Q: What is the target?

A: A Streptomyces protein containing a terminase large subunit-like endonuclease domain.

Q: The target sequence is MEAIGDAYGDSHWVDQASIADAIQDPRTTPAVSYRFYLNNIQENADGWMSKDEWGLCLSADDPIRPGDQIAIGFDGSLRGDATCLVACRLRDGKLFMLHLQENPRDPNQPDWEVDVLRVEAAVANAFKTYRVEWFYGDPPYWQEALGRWSIEYGDDYVFEYWTNKPTRMTQAIERFRSAVMVQDLKHDGDEFLTRHVLNAVTREVPQGILITKESPRSKKKIDAAVAAILSFEARADAIADGRMKIRRSRVVGF

The starting 87-residue minibinder is SPHLSGEEQEELERLLRAFRREIRAGKAQLKRAAAVDPDGLTPYQRAVLRLGAELEAGDAFQTPEDVRAALQELEDAFDEDDRRAAR

Predicted structure:
């Protein structure tokens, strides 16, 4: 309960009062509310992920807490569709939206740019609040920032992940989808992450399957889906490098 | 290490940090790939192992040019992986 506010940040996040109300009234649990939300979404025929597949990975309890071991995926651009920071918890593969800024696509704001100071604050807060074991960022507009973050937070923890490398990216996408299909990955029902995942369509390339927007001009953003894929890859690499703490698993009461 | 200016030393340190990061991530990715397909290493995986061993030995990478060459080798090997996967 106490960690939910920090994990989600700004105005996009789950209302803690709504969660408490759901506990008191079983008919309005977060899981029931999320399932009702999904029933009202129209699917794309060429979609990467169905709402039923994604919905089966919902875990409405066990929120992110201070001290949790997490991996992070970061995706965005200064003037693109969205900039986002997604956590994947090491112990269970549960996804959490840590930060999101979406381009409003407002004709009166043709020069909109991401608020870099808010991004910096979200990254700093994640490293302060959680045990960040592995951080992948997609560089094109953030390469200098990633360099600064690697110095500040550690060269053993902050890495570049270039999503324009088809072999690596098709494998990451396949692993993520496979984990969804067997429910080896979880999420807390965040509506913006859900929209981005369900917006993604497949595109066949020689190396396998990539994901993309429905069309180049589509306003249906997918940046959080990309960040989620990176966070899941970051978790897998953290575990392969021995970062998941056995000592924490052996703490009293287990 | 040869005589390096202060500016050259700062660049060497920056490049070494980037290189160490890529080697660390590459080794983790290699462990996962080997678990799925143990039959052979890709060009990138071979480069990660060889350059990682040279880095650990501590005798190499004394100038910015040394590290830039290593980073270029990793990039070239990664591009070769992409070409082979496309066939």
């Amino acid at each position: 309960m106490e960690a939910i506010g920090d994990a989600y940040g700004d105005s996009h996040w789950v209302d803690q009062a709504s969660i408490a109300d759901a506990i008191q009234d079983p008919r309005t649990t977060p899981a029931v509310s999320y399932r009702f939300y999904l029933n009202n979404i129209q699917e794309n025929a060429d979609g990467w992920m169905s709402k039923d597949e994604w919905g089966l990975c919902l875990s409405a309890d066990d929120p992110i807490r201070p001290g949790d071991q997490i991996a992070i995926g970061f995706d965005g651009s200064l003037r693109g569709d969205a900039t986002c920071l997604v956590a994947c918890r090491l112990r269970d593969g549960k996804l959490f939206m840590l930060h999101l800024q979406e381009n409003p696509r407002d004709p009166n704001q043709p020069d909109w740019e991401v608020d870099v100071l808010r991004v910096e604050a979200a990254v700093a807060n994640a490293f302060k609040t959680y045990r960040v074991e592995w951080f992948y960022g997609d560089p094109p507009y953030w390469q200098e920032a990633l360099g600064r973050w690697s110095i500040e937070y550690g060269d053993d923890y902050v890495f570049e992940y270039w999503t324009n490398k088809p072999t690596r990216m098709t494998q990451a996408i396949e692993r993520f989808r496979s984990a969804v299909m067997v429910q080896d990955l979880k999420h807390d029902g965040d509506e913006f992450l859900t929209r981005h995942v369900l917006n993604a369509v497949t595109r066949e390339v020689p190396q396998g399957i990539l994901i993309t927007k429905e069309s180049p001009r589509s306003k249906k953003k997918i940046d959080a889906a990309v960040a989620a894929i990176l966070s899941f890859e970051a978790r897998a690499d953290a575990i392969a490098d021995g970062r998941m703490k056995i000592r924490r698993s052996r703490v009293v009461g287990f | 290490s040869p005589h390096l200016s202060g500016e050259e030393q700062e660049e060497l340190e920056r490049l070494l940090r980037a290189f160490r990061r890529e080697i660390r991530a590459g080794k983790a990715q290699l462990k996962r790939a080997a678990a799925v397909d143990p039959d052979g290493l890709t060009p990138y995986q071979r480069a990660v192992l060889r350059l990682g061993a040279e880095l650990e030995a501590g005798d190499a990478f004394q100038t910015p040019e040394d590290v830039r060459a290593a980073l270029q080798e990793l990039e070239d090997a990664f591009d070769e992986d992409d070409r082979r996967a496309a066939r």

Where does it sit?

A: Its first helix crosses the target's Trp134, Tyr136 and Phe159, flanked by acidic residues. Its third helix reaches the target's Lys165 to Arg168. All structures and binding changes here are computed, and none is confirmed by measurement.

Q: What do p.Asp79Gln and p.Asp82Glu do in the binder's third helix?

A: They are expected to hurt. Gln79 loses the salt bridge to target Lys165. Glu82 keeps hydrogen bonds to target Thr167, but the binder's tail leaves target Pro206 and Gln207. Either replacement could be responsible.

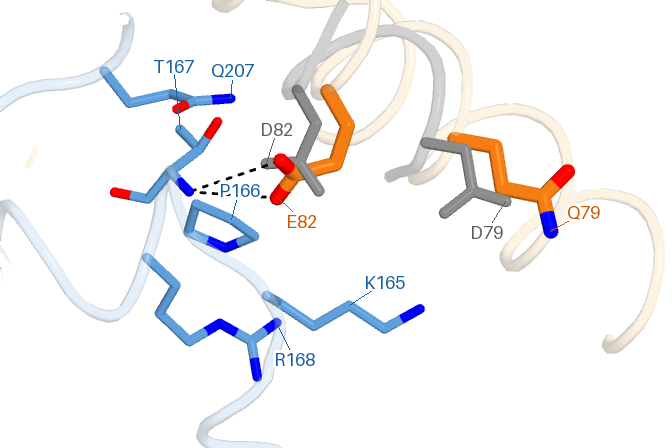
p.Asp79Gln and p.Asp82Glu near target Lys165, Thr167 and Gln207, with old side chains gray, new ones orange and target residues blue. Throughout, dashed lines are the polar contacts of just the one model drawn; the text follows the consensus of the predictions, so the two can differ.

Q: And p.Arg32Gln in the first helix, with p.Ala86Thr in the tail?

A: Predicted affinity decreases sharply, and the binder cannot be placed reliably. Arg32 forms salt bridges with target Glu233 and Asp237, which neutral glutamine cannot. Ala86, against target Pro206, also changes, so the cause is uncertain.

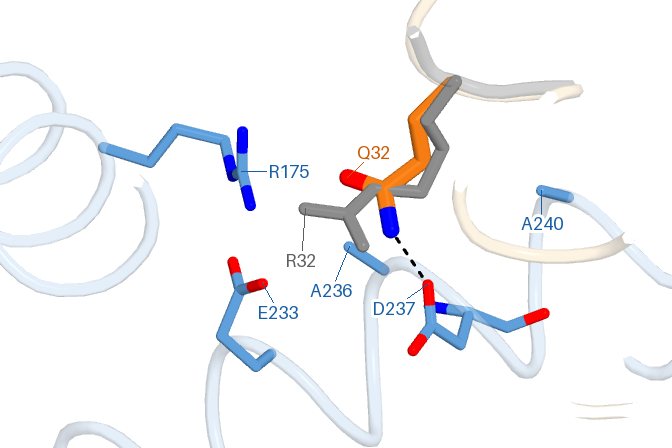
p.Arg32Gln beside target Glu233 and Asp237.

Q: What about p.Ala25Leu with p.Arg32Lys?

A: This variant ranks far worse, with no dependable binding geometry. Lysine keeps the charge but may lack arginine's reach, while leucine may crowd target Phe159, where Ala25 rests.

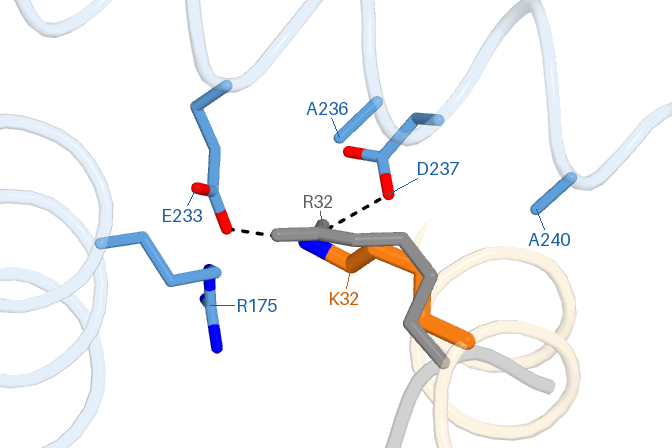
p.Arg32Lys near target Arg175, Glu233 and Asp237.

Q: How do p.Asp76Arg and p.Phe78Gln fare in the third helix?

A: They give a predicted gain, and this variant becomes the parent sequence. Phe78 lies against target Lys165 and Arg168; Gln78 keeps the former contact and hydrogen-bonds to the latter. A polar side chain may suit this charged patch, though Arg76, without lasting target contact, could also contribute.

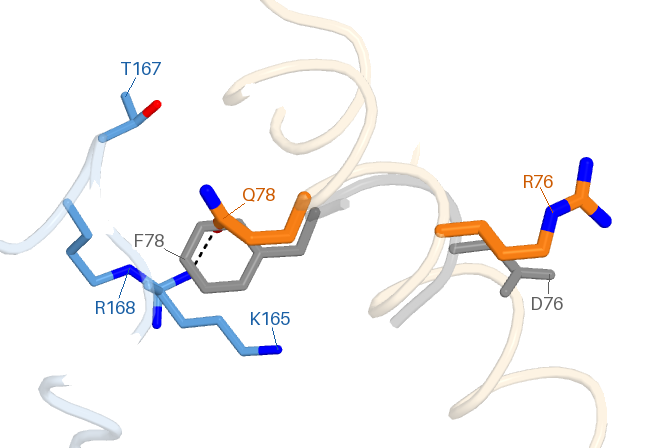
p.Asp76Arg and p.Phe78Gln with target Lys165 and Arg168.

Q: What follows from p.Arg24His, p.Ala53Glu and p.Asp59Gly?

A: The modelled interaction gets stronger, and all three carry forward. In the first helix, His24 trades arginine's salt bridges to target Asp156 and Asp241 for hydrogen bonds, and avoids a like charge near target Arg243. Binder Arg17 gains a salt bridge to target Asp155. Positions 53 and 59 hold no target contact, and no single replacement can be credited.

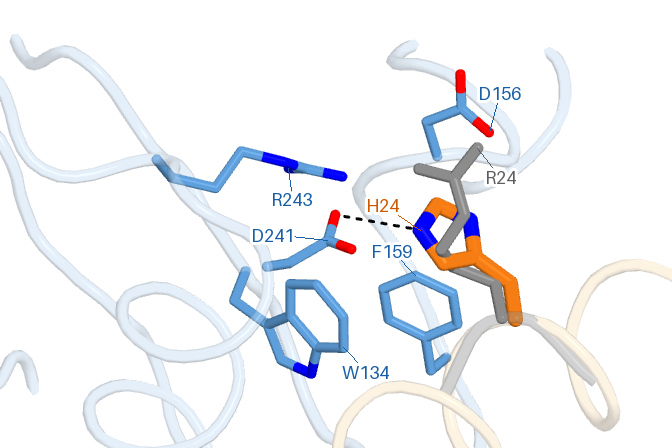
p.Arg24His among target Asp156, Phe159, Asp241 and Arg243.

Q: And p.Leu30Ala in the first helix, with p.Gln45His in the second?

A: The variant ranks better and becomes the parent sequence. Neither position steadily touches the target, so the effect may be indirect. Binder Ala25 now meets target Tyr136, binder Lys31 hydrogen-bonds to the backbone of target Ala240, and binder Asp81's backbone bonds to target Thr167. Gln78 loses its hydrogen bond.

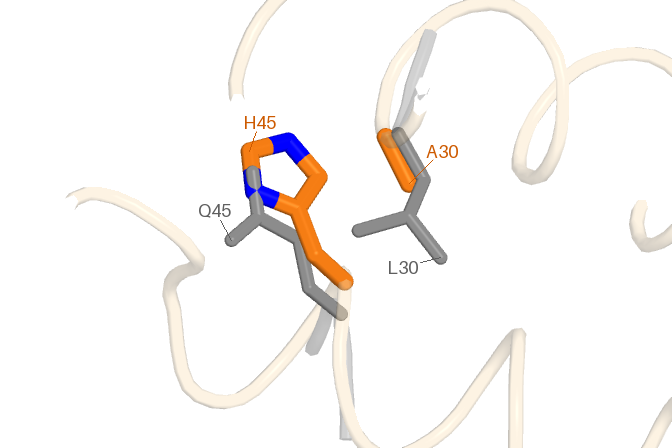
p.Leu30Ala and p.Gln45His, with no target residue near enough to draw.

Q: What happens with p.Glu13Gln and p.His24Arg?

A: Predicted affinity is essentially unchanged, so the parent sequence stays. Position 13 is off the interface. Arg24 regains its salt bridges but also its closeness to target Arg243, effects that may cancel.

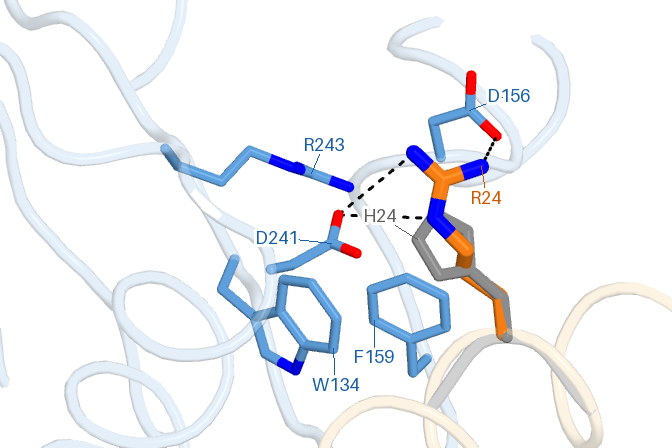
p.His24Arg near target Asp156, Asp241 and Arg243.

Q: How about p.Arg21Lys with p.His24Gln?

A: They rank level with the parent sequence and are not kept. Lys21 loses the salt bridge to target Asp155, retains a hydrogen bond to target Ser150 and adds one to the backbone of target Val158. Gln24 lies against target Asp156 and Phe159 without histidine's hydrogen bonds, suggesting those are dispensable.

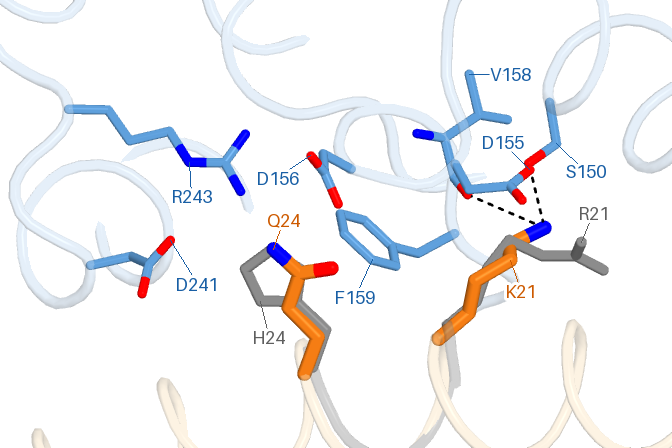
p.Arg21Lys and p.His24Gln with target Ser150, Asp155, Asp156 and Phe159.

Q: What do p.Arg32His and p.Gln78Leu bring?

A: A predicted loss. His32 hydrogen-bonds to target Asp237 but gives up arginine's salt bridges, the likelier cause. Leu78 touches target Lys165 as glutamine does, though its share is not isolated.

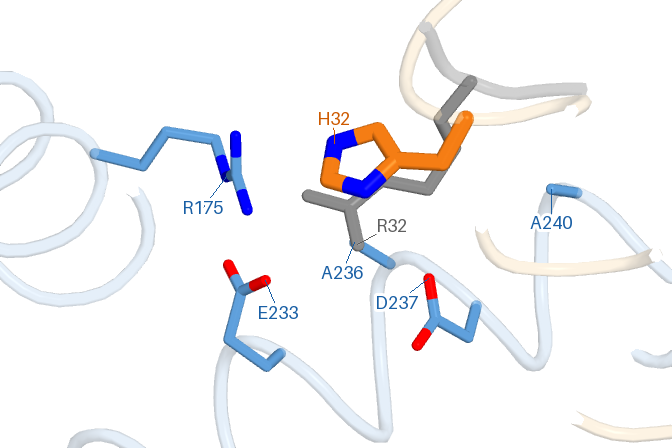
p.Arg32His beside target Arg175, Glu233 and Asp237.

Q: And p.His24Arg with p.Asp37Asn?

A: The modelled interaction holds about steady. Arg24 again pairs with target Asp156 and Asp241 close to Arg243, and loop position 37 has no persistent target contact.

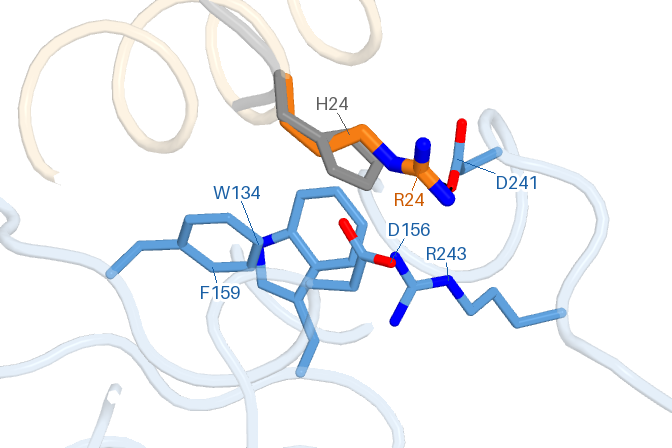
p.His24Arg with target Asp156, Phe159 and Asp241.

Q: What about p.Arg17Ile and p.Arg21Ile in the first helix?

A: Together they are expected to hurt badly. Ile17 still touches target Ile151, and Ile21 target Phe159, but the salt bridges to target Asp155 and the hydrogen bond to target Ser150 vanish. Burying an unpartnered acid beside hydrophobic side chains is probably costly.

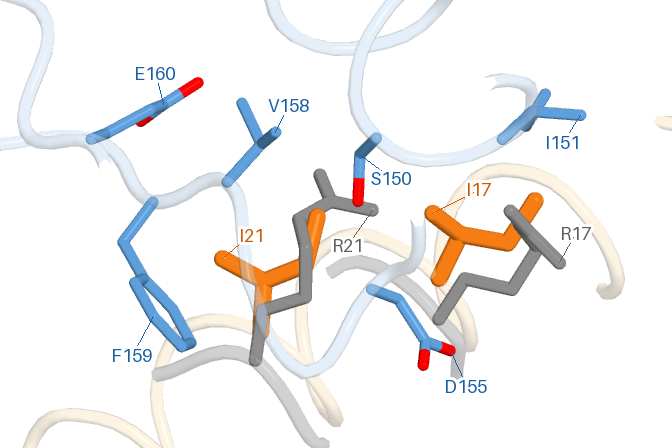
p.Arg17Ile and p.Arg21Ile near target Ser150, Ile151 and Asp155.

Q: How do p.Ala28Leu, p.Lys31Ile and p.Glu75Ser fare?

A: The modelled interaction gets much weaker, leaving the binder's placement uncertain. Ala28 nestles against target Trp134 and Asp237, where leucine may not fit. Isoleucine cannot make Lys31's side-chain hydrogen bond to target Ala240. Glu75 only grazes target Lys165, making it a less likely cause.

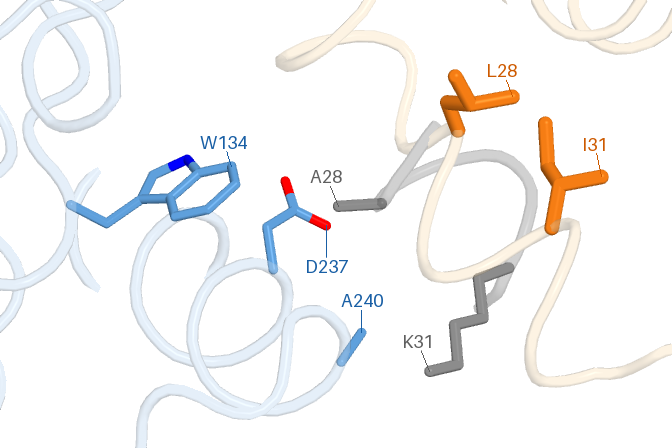
p.Ala28Leu and p.Lys31Ile laid onto the parent sequence's pose, near target Trp134, Asp237 and Ala240.

Q: And p.His3Ser, p.His24Arg and p.Ala70Gly?

A: The ranking hardly moves. Positions 3 and 70 are off the interface, and Arg24 restores its usual salt bridges. These repeated ties suggest histidine alone does not explain the earlier predicted gain.

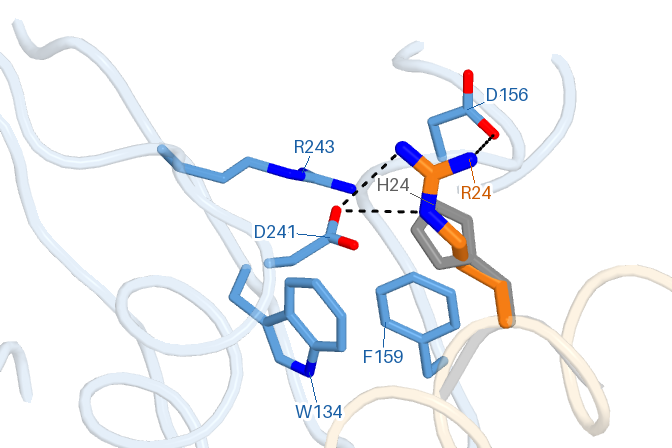
p.His24Arg among target Trp134, Asp156, Asp241 and Arg243.

Q: What do p.Tyr44Ile in the second helix and p.Asp81Lys in the third do?

A: They cause a large predicted loss, with no trustworthy pose. Asp81 sits against target Thr167, and lysine there may be repelled by target Arg168. Tyr44 only brushes Arg168, though replacing it could disturb the binder's fold.

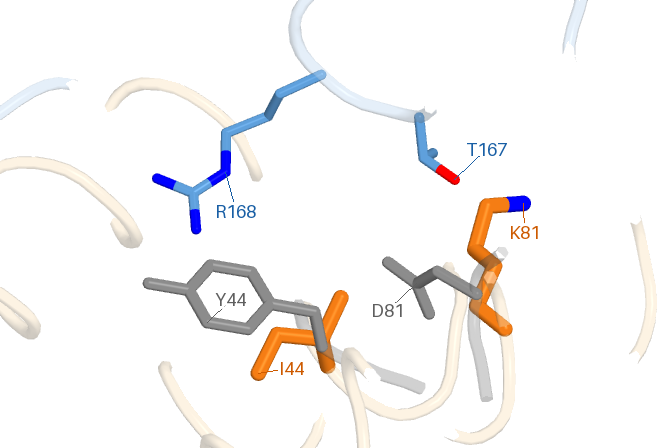
p.Tyr44Ile and p.Asp81Lys beside target Thr167 and Arg168.

Q: Which design ranks best overall?

A: The one carrying p.Arg24His, p.Leu30Ala, p.Gln45His, p.Ala53Glu, p.Asp59Gly, p.Asp76Arg and p.Phe78Gln. It ranks far better than the start, with a confidently predicted interface.

Its sequence is SPHLSGEEQEELERLLRAFRREIHAGKAQAKRAAAVDPDGLTPYHRAVLRLGEELEAGGAFQTPEDVRAALQELERAQDEDDRRAAR

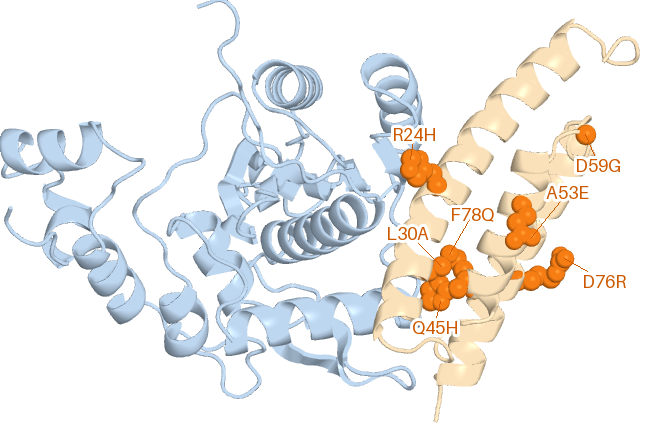
The whole final complex, with the target pale blue, the binder pale orange and side chains that differ from the start as orange spheres.

Q: What does this target want from a binder?

A: The predictions favor a first helix offering positive charge to the target's acids: Arg17 and Arg21 at Asp155, and Arg32 at Glu233 and Asp237. Lysine appears tolerable at 21, as do histidine, arginine and glutamine at 24. Small Ala25 and Ala28 fit against the target's aromatic residues, while Lys31 reaches the backbone of target Ala240. On the third helix, they favor polar Gln78 by target Lys165, and Asp81 and Asp82 at target Thr167.

They disfavor replacing Arg32, making 17 and 21 hydrophobic, enlarging 25 or 28, lengthening 82 while neutralizing 79, and putting positive charge at 81. Every variant combines replacements, so these position-level preferences remain inferences.